The binder, a nanobody, covered one face of an R3H domain-containing protein from an unclassified Parcubacteria group bacterium. This surface centered on a helix bearing arginines, a histidine and leucines, with strands and loops on either side. All structures and outcomes here were computed, and no binding was tested experimentally.

Target sequence: MEIMGLKNYLEELLAKIGFQNFEIETQEIPTEKFVKFMIKTDSQDESSGLLIGKGGENLWAFETVLKTILQKMKNDSEWRVSLDVNNYRTIYEEKLREFARKAAYQVALTKKPMELPPMSPKDRRVIHLEISLRSDVMTESIGEGKERHIIIKPQEEE

Starting nanobody sequence: QVQLVESGGGLVQPGGSLRLSCAASGFKTRIDLMGWYRQAPGKQRELVARFVDDGTITYADSVKGRFTISGDNAKNTVYLQMNSLKPEDTAVYYCNAITLSSRDGDSPKNYWGQGTQVTVSS

This is the structural model for those sequences.
């Protein structure tokens, strides 16, 4: 009930901003208190760029609104929502994981620490989780605010 | 305190199935990643499957199509369903949990279980 109402809200929003041909795939995992919405549009539809915004800013703002609505509907702040458009987030995060794997490989090979560029907390989370899959290097976040970034180091033997 | 307890290991014939369980307790923060690793004698520990709290799942190529990782609504348990087992799946299987700082996705902390033996032999 609440998930269908949220989907309808998203459909109305998309129609109001000018989307004509779109489909919303919904994946609900109640045991994880998680809902994912994937918006599918024509690949030639430039309107998807407006929905995503610079660096995904608009997409994440919409996601935050949907999350707030769902959490209020459920009266439960543990509910989470993921919103994506034409796999934009999926592709972005996979590129970030590939970047992380290459950096980790280089550190493992050279045994010299590597500092990554400053990046958002969400991006740092993706990298930390990806590199945590290996045992030969470790990561930590250093710096403050806009300067905060990841350093990748060889794992010390004990 | 923080504890990860594996169960479900054992001896099984090739082609058989096992279901591993990992119960996590004592965590004061959200677990950001849970997964299964394995280590055969004389080899490095390798990833088998991981489950991130946002629903992302990754499998090692060697187990794709045969193994399935899942969680339940208790939030503190992860399972590994292992089908079509082969002798090369013989290893100690370890449960892994990772937590990150709640505010900025900061420094990860790793937790490991004691391991459960899986032996695939005729």
């Amino acid at each position: 009930m609440e998930i269908m109402g949220l989907k309808n809200y998203l459909e109305e929003l998309l129609a109001k901003i000018g989307f004509q041909n779109f489909e919303i795939e919904t994946q609900e995992i109640p045991t994880e208190k998680f809902v994912k919405f994937m918006i599918k549009t024509d690949s030639q539809d430039e309107s998807s760029g407006l929905l995503i915004g610079k660096g995904g800013e608009n997409l994440w703002a919409f996601e935050t609104v949907l999350k707030t609505i769902l959490q209020k509907m459920k009266n439960d702040s543990e509910w989470r929502v993921s919103l994506d458009v034409n796999n934009y987030r999926t592709i972005y995060e996979e590129k970030l994981r590939e970047f992380a794997r290459k950096a980790a490989y280089q550190v493992a090979l050279t045994k010299k620490p590597m500092e990554l560029p400053p990046m958002s907390p969400k991006d740092r989370r993706v990298i930390h989780l990806e590199i945590s899959l290996r045992s030969d290097v470790m990561t930590e976040s250093i710096g403050e605010g806009k300067e905060r970034h990841i350093i990748i180091k060889p794992q010390e033997e004990e | 305190q923080v504890q990860l307890v594996e169960s479900g290991g054992g001896l099984v014939q090739p082609g058989g199935s096992l279901r591993l369980s990992c119960a996590a307790s004592g965590f004061k923060t959200r677990i950001d990643l849970m997964g299964w690793y394995r280590q055969a004698p004389g080899k490095q520990r390798e990833l088998v499957a991981r489950f991130v709290d946002d629903g992302t799942i990754t499998y090692a190529d060697s187990v794709k199509g045969r193994f399935t990782i899942s969680g339940d609504n208790a939030k503190n348990t992860v399972y590994l369903q292992m089908n079509s087992l082969k002798p090369e799946d013989t290893a100690v299987y370890y449960c892994n949990a990772i937590t990150l700082s709640s505010r900025d996705g900061d420094s990860p902390k790793n937790y490991w279980g004691q391991g459960t033996q899986v032996t695939v032999s005729s």

Residues were numbered sequentially along each chain, not by an antibody convention. Each trial was compared with the reference, the best design up to that point. Replacements were always made in the nanobody.

## Trial 1: Position 108

Proline 108, in CDR3, was changed to asparagine. The proline had packed against target His128. The replacement was predicted to weaken binding greatly, and no reliable complex emerged. Proline probably both stiffened the loop and offered a nonpolar face to the histidine ring.

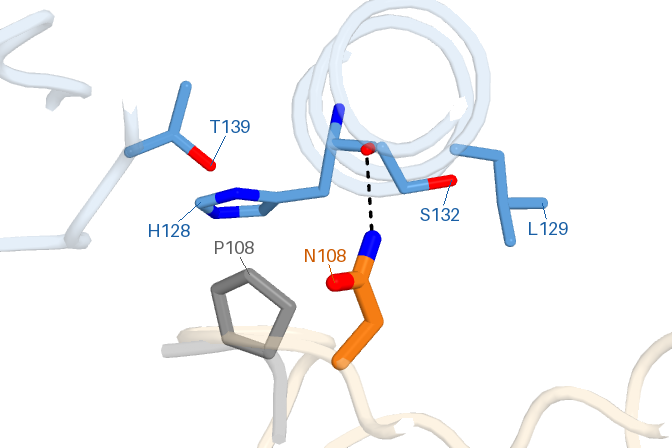
Proline 108 to asparagine near target His128, with the old side chain gray, the new one orange and target residues blue. Only one of the repeated predictions is pictured each time, with dashes for its possible hydrogen bonds; some don't hold up in repeat predictions, and the text doesn't count them.

## Trial 2: Position 100

Leucine 100, a CDR3 residue resting on target Arg125, His128 and Leu129, became aspartate. Predicted affinity was lower, and the nanobody's placement became uncertain. Despite the nearby arginine, this site seemed to need nonpolar bulk, which a short carboxylate could not supply.

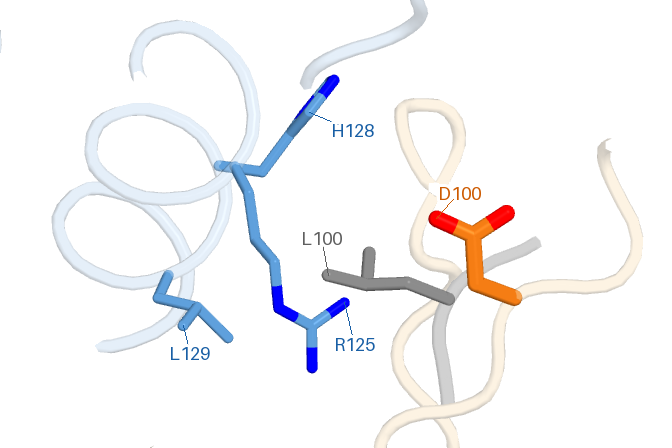
Leucine 100 to aspartate beside target Arg125, His128 and Leu129.

## Trial 3: Positions 106 and 108

This trial combined aspartate 106 to phenylalanine with proline 108 to serine. In CDR3, the aspartate had formed a salt bridge with target Arg148, and the proline had lain against target His128. The pair was computed to be highly unfavorable and gave no dependable binding geometry. Losing the proline may have sufficed, as trial 1 suggested, so the phenylalanine could not be judged separately.

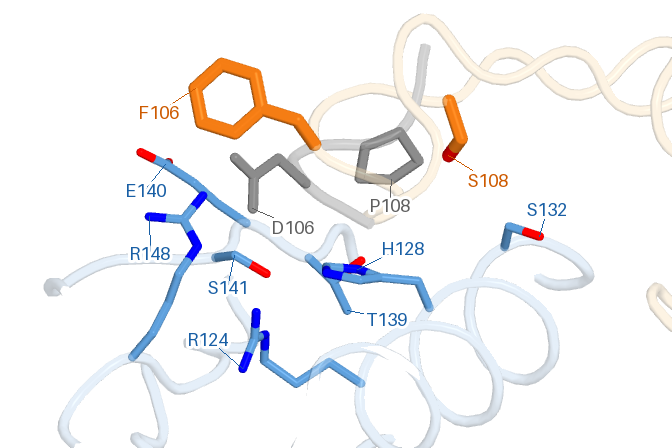
Aspartate 106 to phenylalanine and proline 108 to serine near target Arg124, His128 and Arg148.

## Trial 4: Position 50

Arginine 50 of CDR2 was changed to glutamate. It had paired with target Glu130 and packed on target Leu133, while lying near the like charge of target Arg97. The reversal was expected to reduce affinity sharply. No trustworthy pose was obtained, but repulsion from Glu130 and lost packing plausibly outweighed any attraction to Arg97.

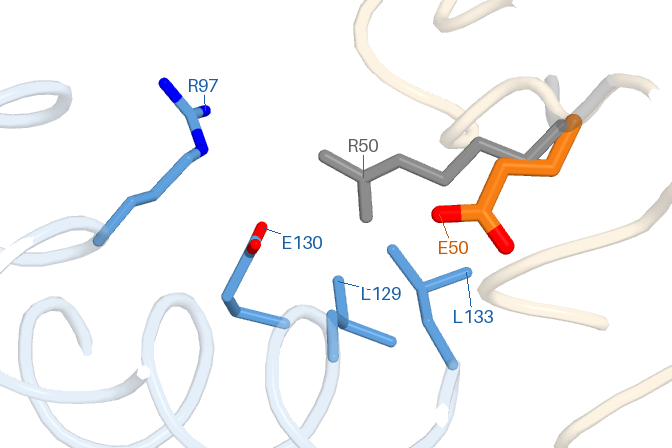
Arginine 50 to glutamate, overlaid on the earlier pose, with target Arg97, Glu130 and Leu133.

## Trial 5: Position 107

Serine 107, which lay against target Glu140 from CDR3, was changed to methionine. This was predicted to be harmful, and the complex could not be modelled with confidence. A long nonpolar side chain may have been poorly suited to this polar stretch of strand.

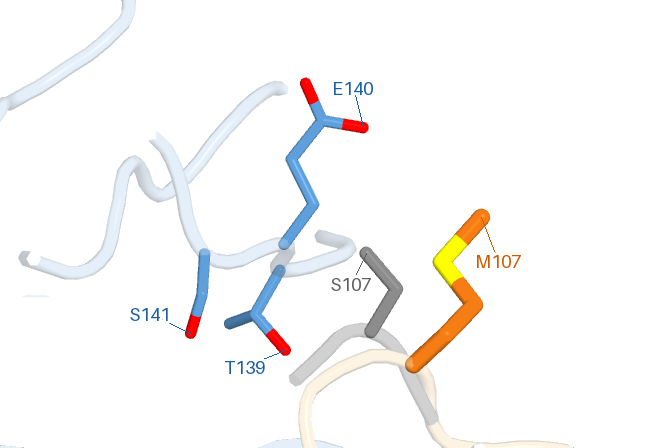
Serine 107 to methionine alongside target Thr139, Glu140 and Ser141.

## Trial 6: Position 106

Aspartate 106, the salt-bridge partner of target Arg148, became arginine. Predicted affinity was much lower, with no well-defined pose. The likely cause was a long, positive side chain placed among the target's own arginines. The starting design remained the reference.

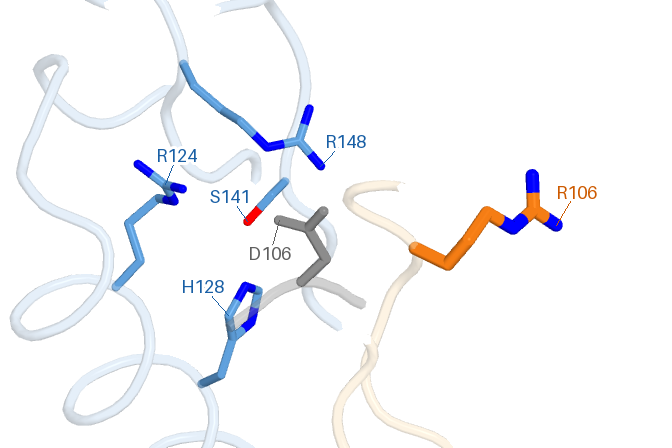
Aspartate 106 to arginine, overlaid on the earlier pose, near target Arg124 and Arg148.

## Trial 7: Positions 32 and 107

Aspartate 32 to asparagine was paired with serine 107 to asparagine. The CDR1 aspartate had packed against target Arg125 and formed a salt bridge with it, and the serine had touched target Glu140. Together they were predicted to strengthen binding, and both were carried into the new reference.

Asn32 only grazed Arg125, whereas Asn107 packed on target Glu140 and Ser141 and hydrogen-bonded to the Ser141 backbone. Elsewhere, nanobody Arg30 and Asp53 settled against target Arg80, and nanobody Arg50 lost its salt bridge with target Glu130. The new backbone bond was a plausible source of the gain, although neither replacement was isolated.

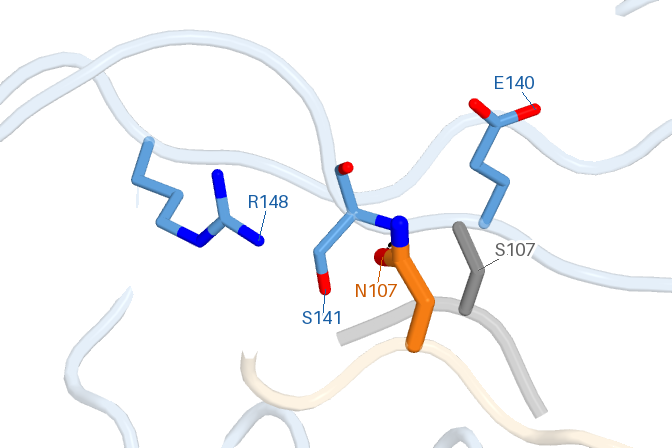
Serine 107 to asparagine beside target Glu140, Ser141 and Arg148.

## Trial 8: Positions 106 and 107

Aspartate 106 to glycine accompanied asparagine 107 to alanine. In the current reference, the aspartate bridged to target Arg124 and Arg148, and both residues hydrogen-bonded to target Ser141. The combination was predicted to weaken binding severely.

Gly106 made a backbone hydrogen bond to target His128, and Ala107 retained only packing on target Glu140. Trimming both side chains removed the salt bridges and the bonds to Ser141 with little in exchange, and probably loosened the loop.

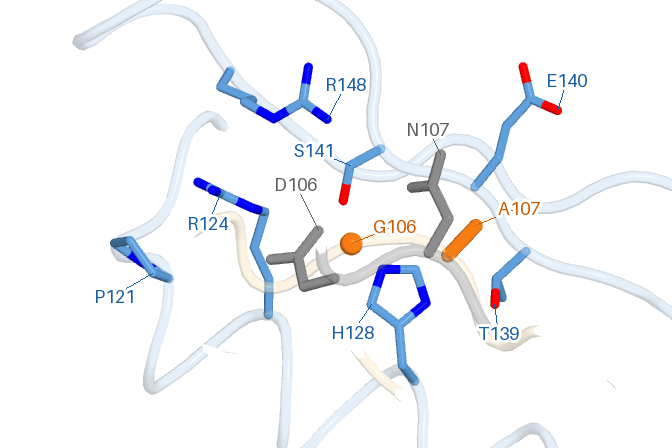
Aspartate 106 to glycine and asparagine 107 to alanine near target Arg124, His128, Glu140 and Ser141.

## Trial 9: Position 32

Asparagine 32, in marginal contact with target Arg125, was changed to arginine. The replacement was computed to be unfavorable. It set a positive charge close to Arg125, and nanobody Asp53 lost its salt bridge to that residue. Electrostatic repulsion was the simplest explanation.

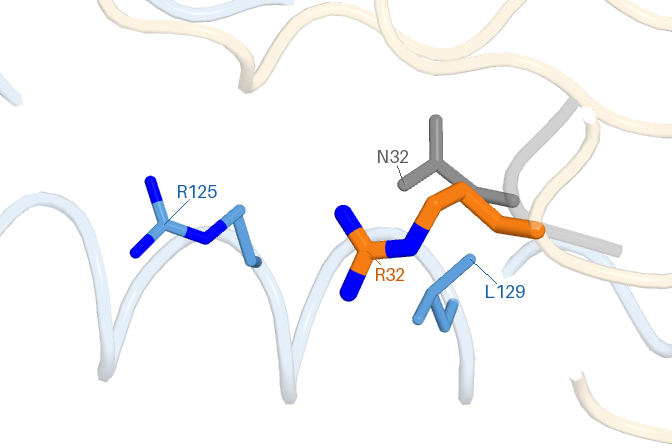
Asparagine 32 to arginine near target Arg125 and Leu129.

## Trial 10: Positions 51 and 106

Phenylalanine 51 to aspartate was combined with aspartate 106 to serine. The CDR2 phenylalanine had packed on target Glu32, while the aspartate had engaged target Arg124, Ser141 and Arg148. The variant was expected to have reduced affinity.

Asp51 found no persistent partner, and Ser106 merely brushed target His128 and Arg148. Nanobody Asp104 took up a salt bridge with Arg124, apparently too little to compensate. Either replacement could have been responsible.

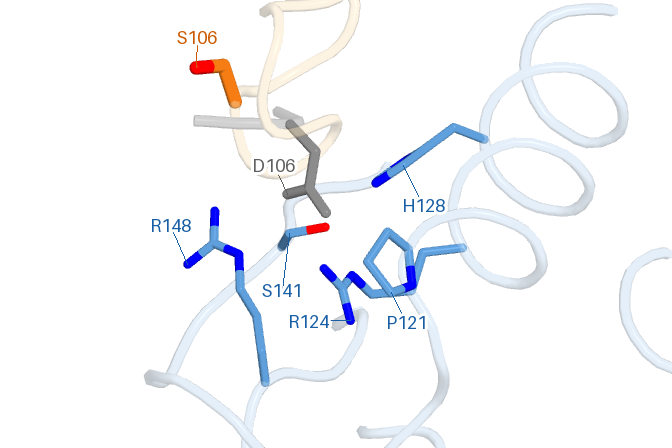
Aspartate 106 to serine among target Arg124, His128, Ser141 and Arg148.

## Trial 11: Position 55

Glycine 55 of CDR2, which scarcely reached target Ile29, became tyrosine. Predicted affinity fell steeply.

The tyrosine nevertheless packed on target Ile29, Glu32, Phe34 and Arg80, and hydrogen-bonded to Arg80 and the Glu32 backbone. However, nanobody Phe51 and Asp53 lost their packing on Glu32 and Arg80, respectively, and nanobody Asp54 came near the like charge of target Glu93. The ring may have displaced its neighbors, or the loop may have needed a backbone shape favored by glycine.

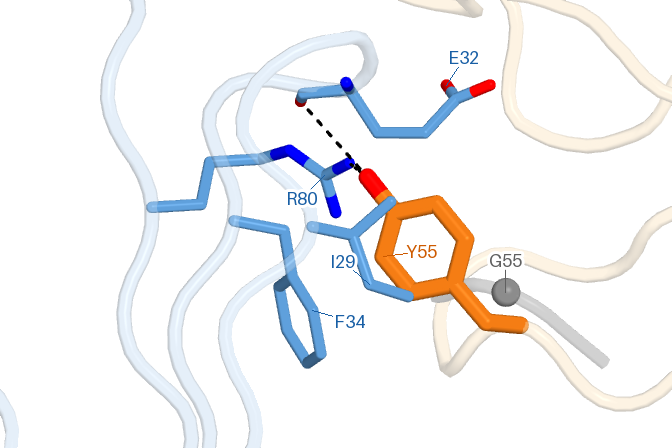
Glycine 55 to tyrosine with target Ile29, Glu32, Phe34 and Arg80.

## Trial 12: Positions 33 and 54

Leucine 33 to valine, in CDR1, was made with aspartate 54 to serine, in CDR2. The old residues had packed on target Leu129 and Phe34, respectively. The pair was predicted to be harmful. Both smaller side chains kept only faint contact with those partners, but the result did not reveal which change mattered.

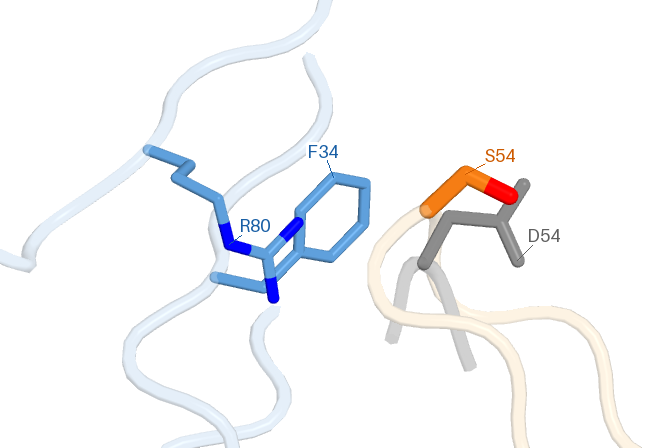
Aspartate 54 to serine near target Phe34 and Arg80.

## Trial 13: Positions 107 and 108

This trial joined asparagine 107 to methionine with proline 108 to glycine. The asparagine had bonded to the backbone of target Ser141, and the proline had packed on target His128 and Thr139. The outcome was computed to be strongly unfavorable, without a credible pose. Losing a hydrogen-bonding amide and a rigid ring together probably unsettled CDR3, in keeping with trials 1 and 5.

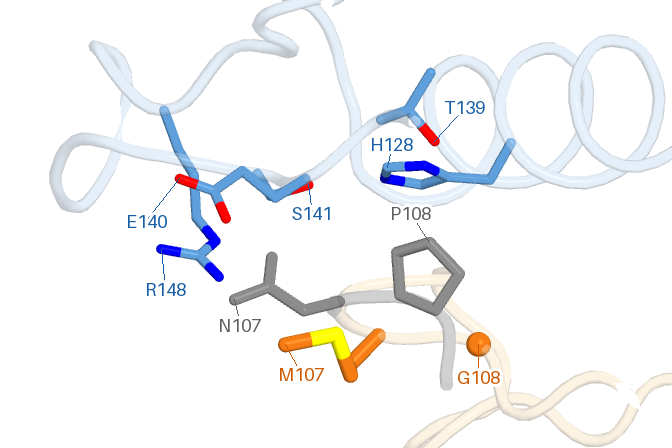
Asparagine 107 to methionine and proline 108 to glycine near target His128, Thr139 and Ser141.

## Trial 14: Position 106

Aspartate 106 was changed to valine. Its carboxylate had formed salt bridges with target Arg124 and Arg148 and a hydrogen bond with target Ser141. The replacement was expected to enhance affinity, and this design became the reference.

Val106 packed on target Pro121, Arg124 and Arg125, while its backbone hydrogen-bonded to target His128 and Ser141. Arginine side chains have nonpolar stems, and a compact branched residue apparently fitted against them well enough to offset the lost charge pairing. By this reading, glycine and serine had offered too little surface, while arginine, and perhaps phenylalanine, had been too large.

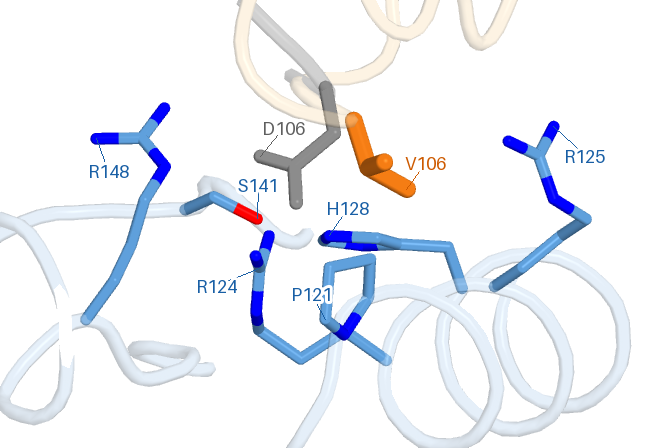
Aspartate 106 to valine among target Pro121, Arg124, Arg125 and His128.

## Trial 15: Position 33

Leucine 33, by now only lightly touching target Leu129 and Ser132, became alanine. This was predicted to be helpful and was kept in the reference.

Ala33 remained in slight contact with Leu129, and framework Leu47 of the nanobody gained packing on target Leu133. Removing bulk may have let the helix seat better. The loss in trial 12 might therefore have come from Ser54, from valine's branched shape or from the different background.

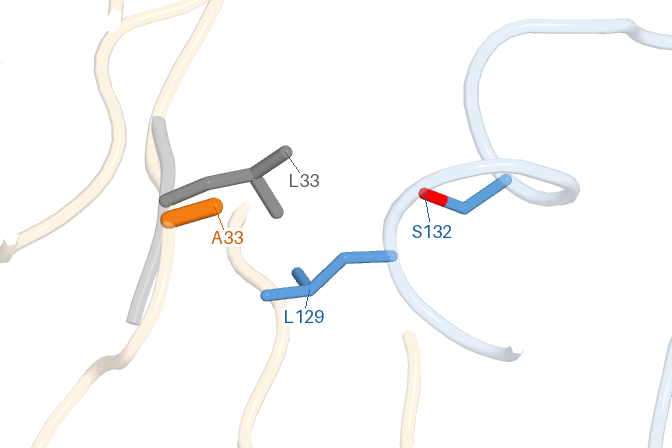
Leucine 33 to alanine near target Leu129 and Ser132.

## Trial 16: Position 54

Aspartate 54, which rested on target Phe34, was changed to tyrosine. The replacement was predicted to weaken binding.

Tyr54 packed on target Phe34 and Arg80 and made a backbone hydrogen bond to target Glu32. Meanwhile, nanobody Arg30 and Asp53 lost their packing on Arg80, and Asp53 lost its backbone bond to it. As at position 55, a large ring seemed to gain contacts at its neighbors' expense.

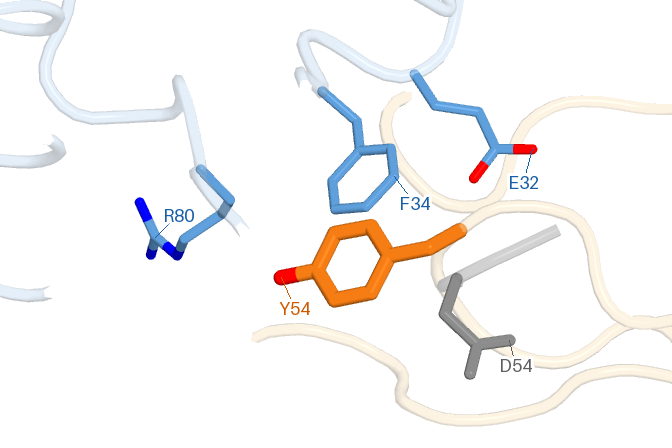
Aspartate 54 to tyrosine with target Glu32, Phe34 and Arg80.

## The final design

The best design overall came from trial 15. It carried aspartate 32 to asparagine, leucine 33 to alanine, aspartate 106 to valine and serine 107 to asparagine. Its predicted affinity was much higher than that of the starting design, and its interface was modelled with confidence.

Final nanobody sequence: QVQLVESGGGLVQPGGSLRLSCAASGFKTRINAMGWYRQAPGKQRELVARFVDDGTITYADSVKGRFTISGDNAKNTVYLQMNSLKPEDTAVYYCNAITLSSRDGVNPKNYWGQGTQVTVSS

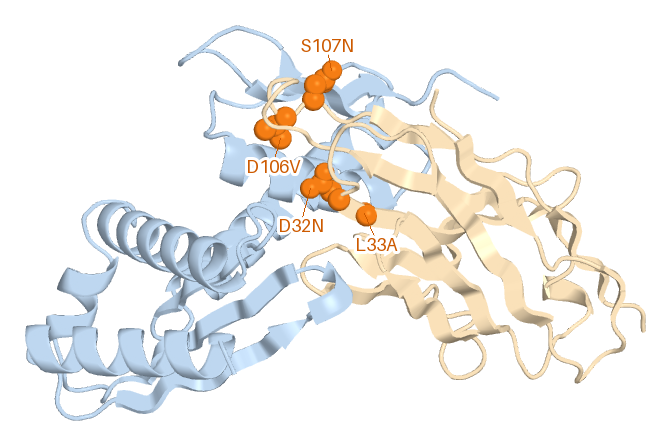
The final complex, with the target pale blue, the nanobody pale orange and side chains that differ from the start as orange spheres.

## What the target favored

The predictions favored nonpolar CDR3 side chains against the target's helix: leucine at 100 on Arg125, His128 and Leu129, valine at 106 on Pro121 and the neighboring arginines, and proline at 108 on His128. At 107 they favored asparagine, able to bond to the target's Ser141 backbone, although it was introduced only alongside Asn32. Position 33 did best with a small side chain.

Farther along the helix, nanobody Tyr37 and Arg50 hydrogen-bonded to target Ser132, while nanobody Leu47, Arg50 and Thr58 covered target Leu133. In CDR2, the predictions supported keeping Phe51 on target Glu32, Asp53 on target Arg80, Asp54 on target Phe34, and glycine at 55.

They disfavored arginine at nanobody positions 32 and 106, acidic residues at 50 and 100, methionine at 107, tyrosine at 54 or 55, and loss of Pro108. Across this surface, a close fit that left neighboring contacts intact appeared to matter more than added bulk or any single salt bridge.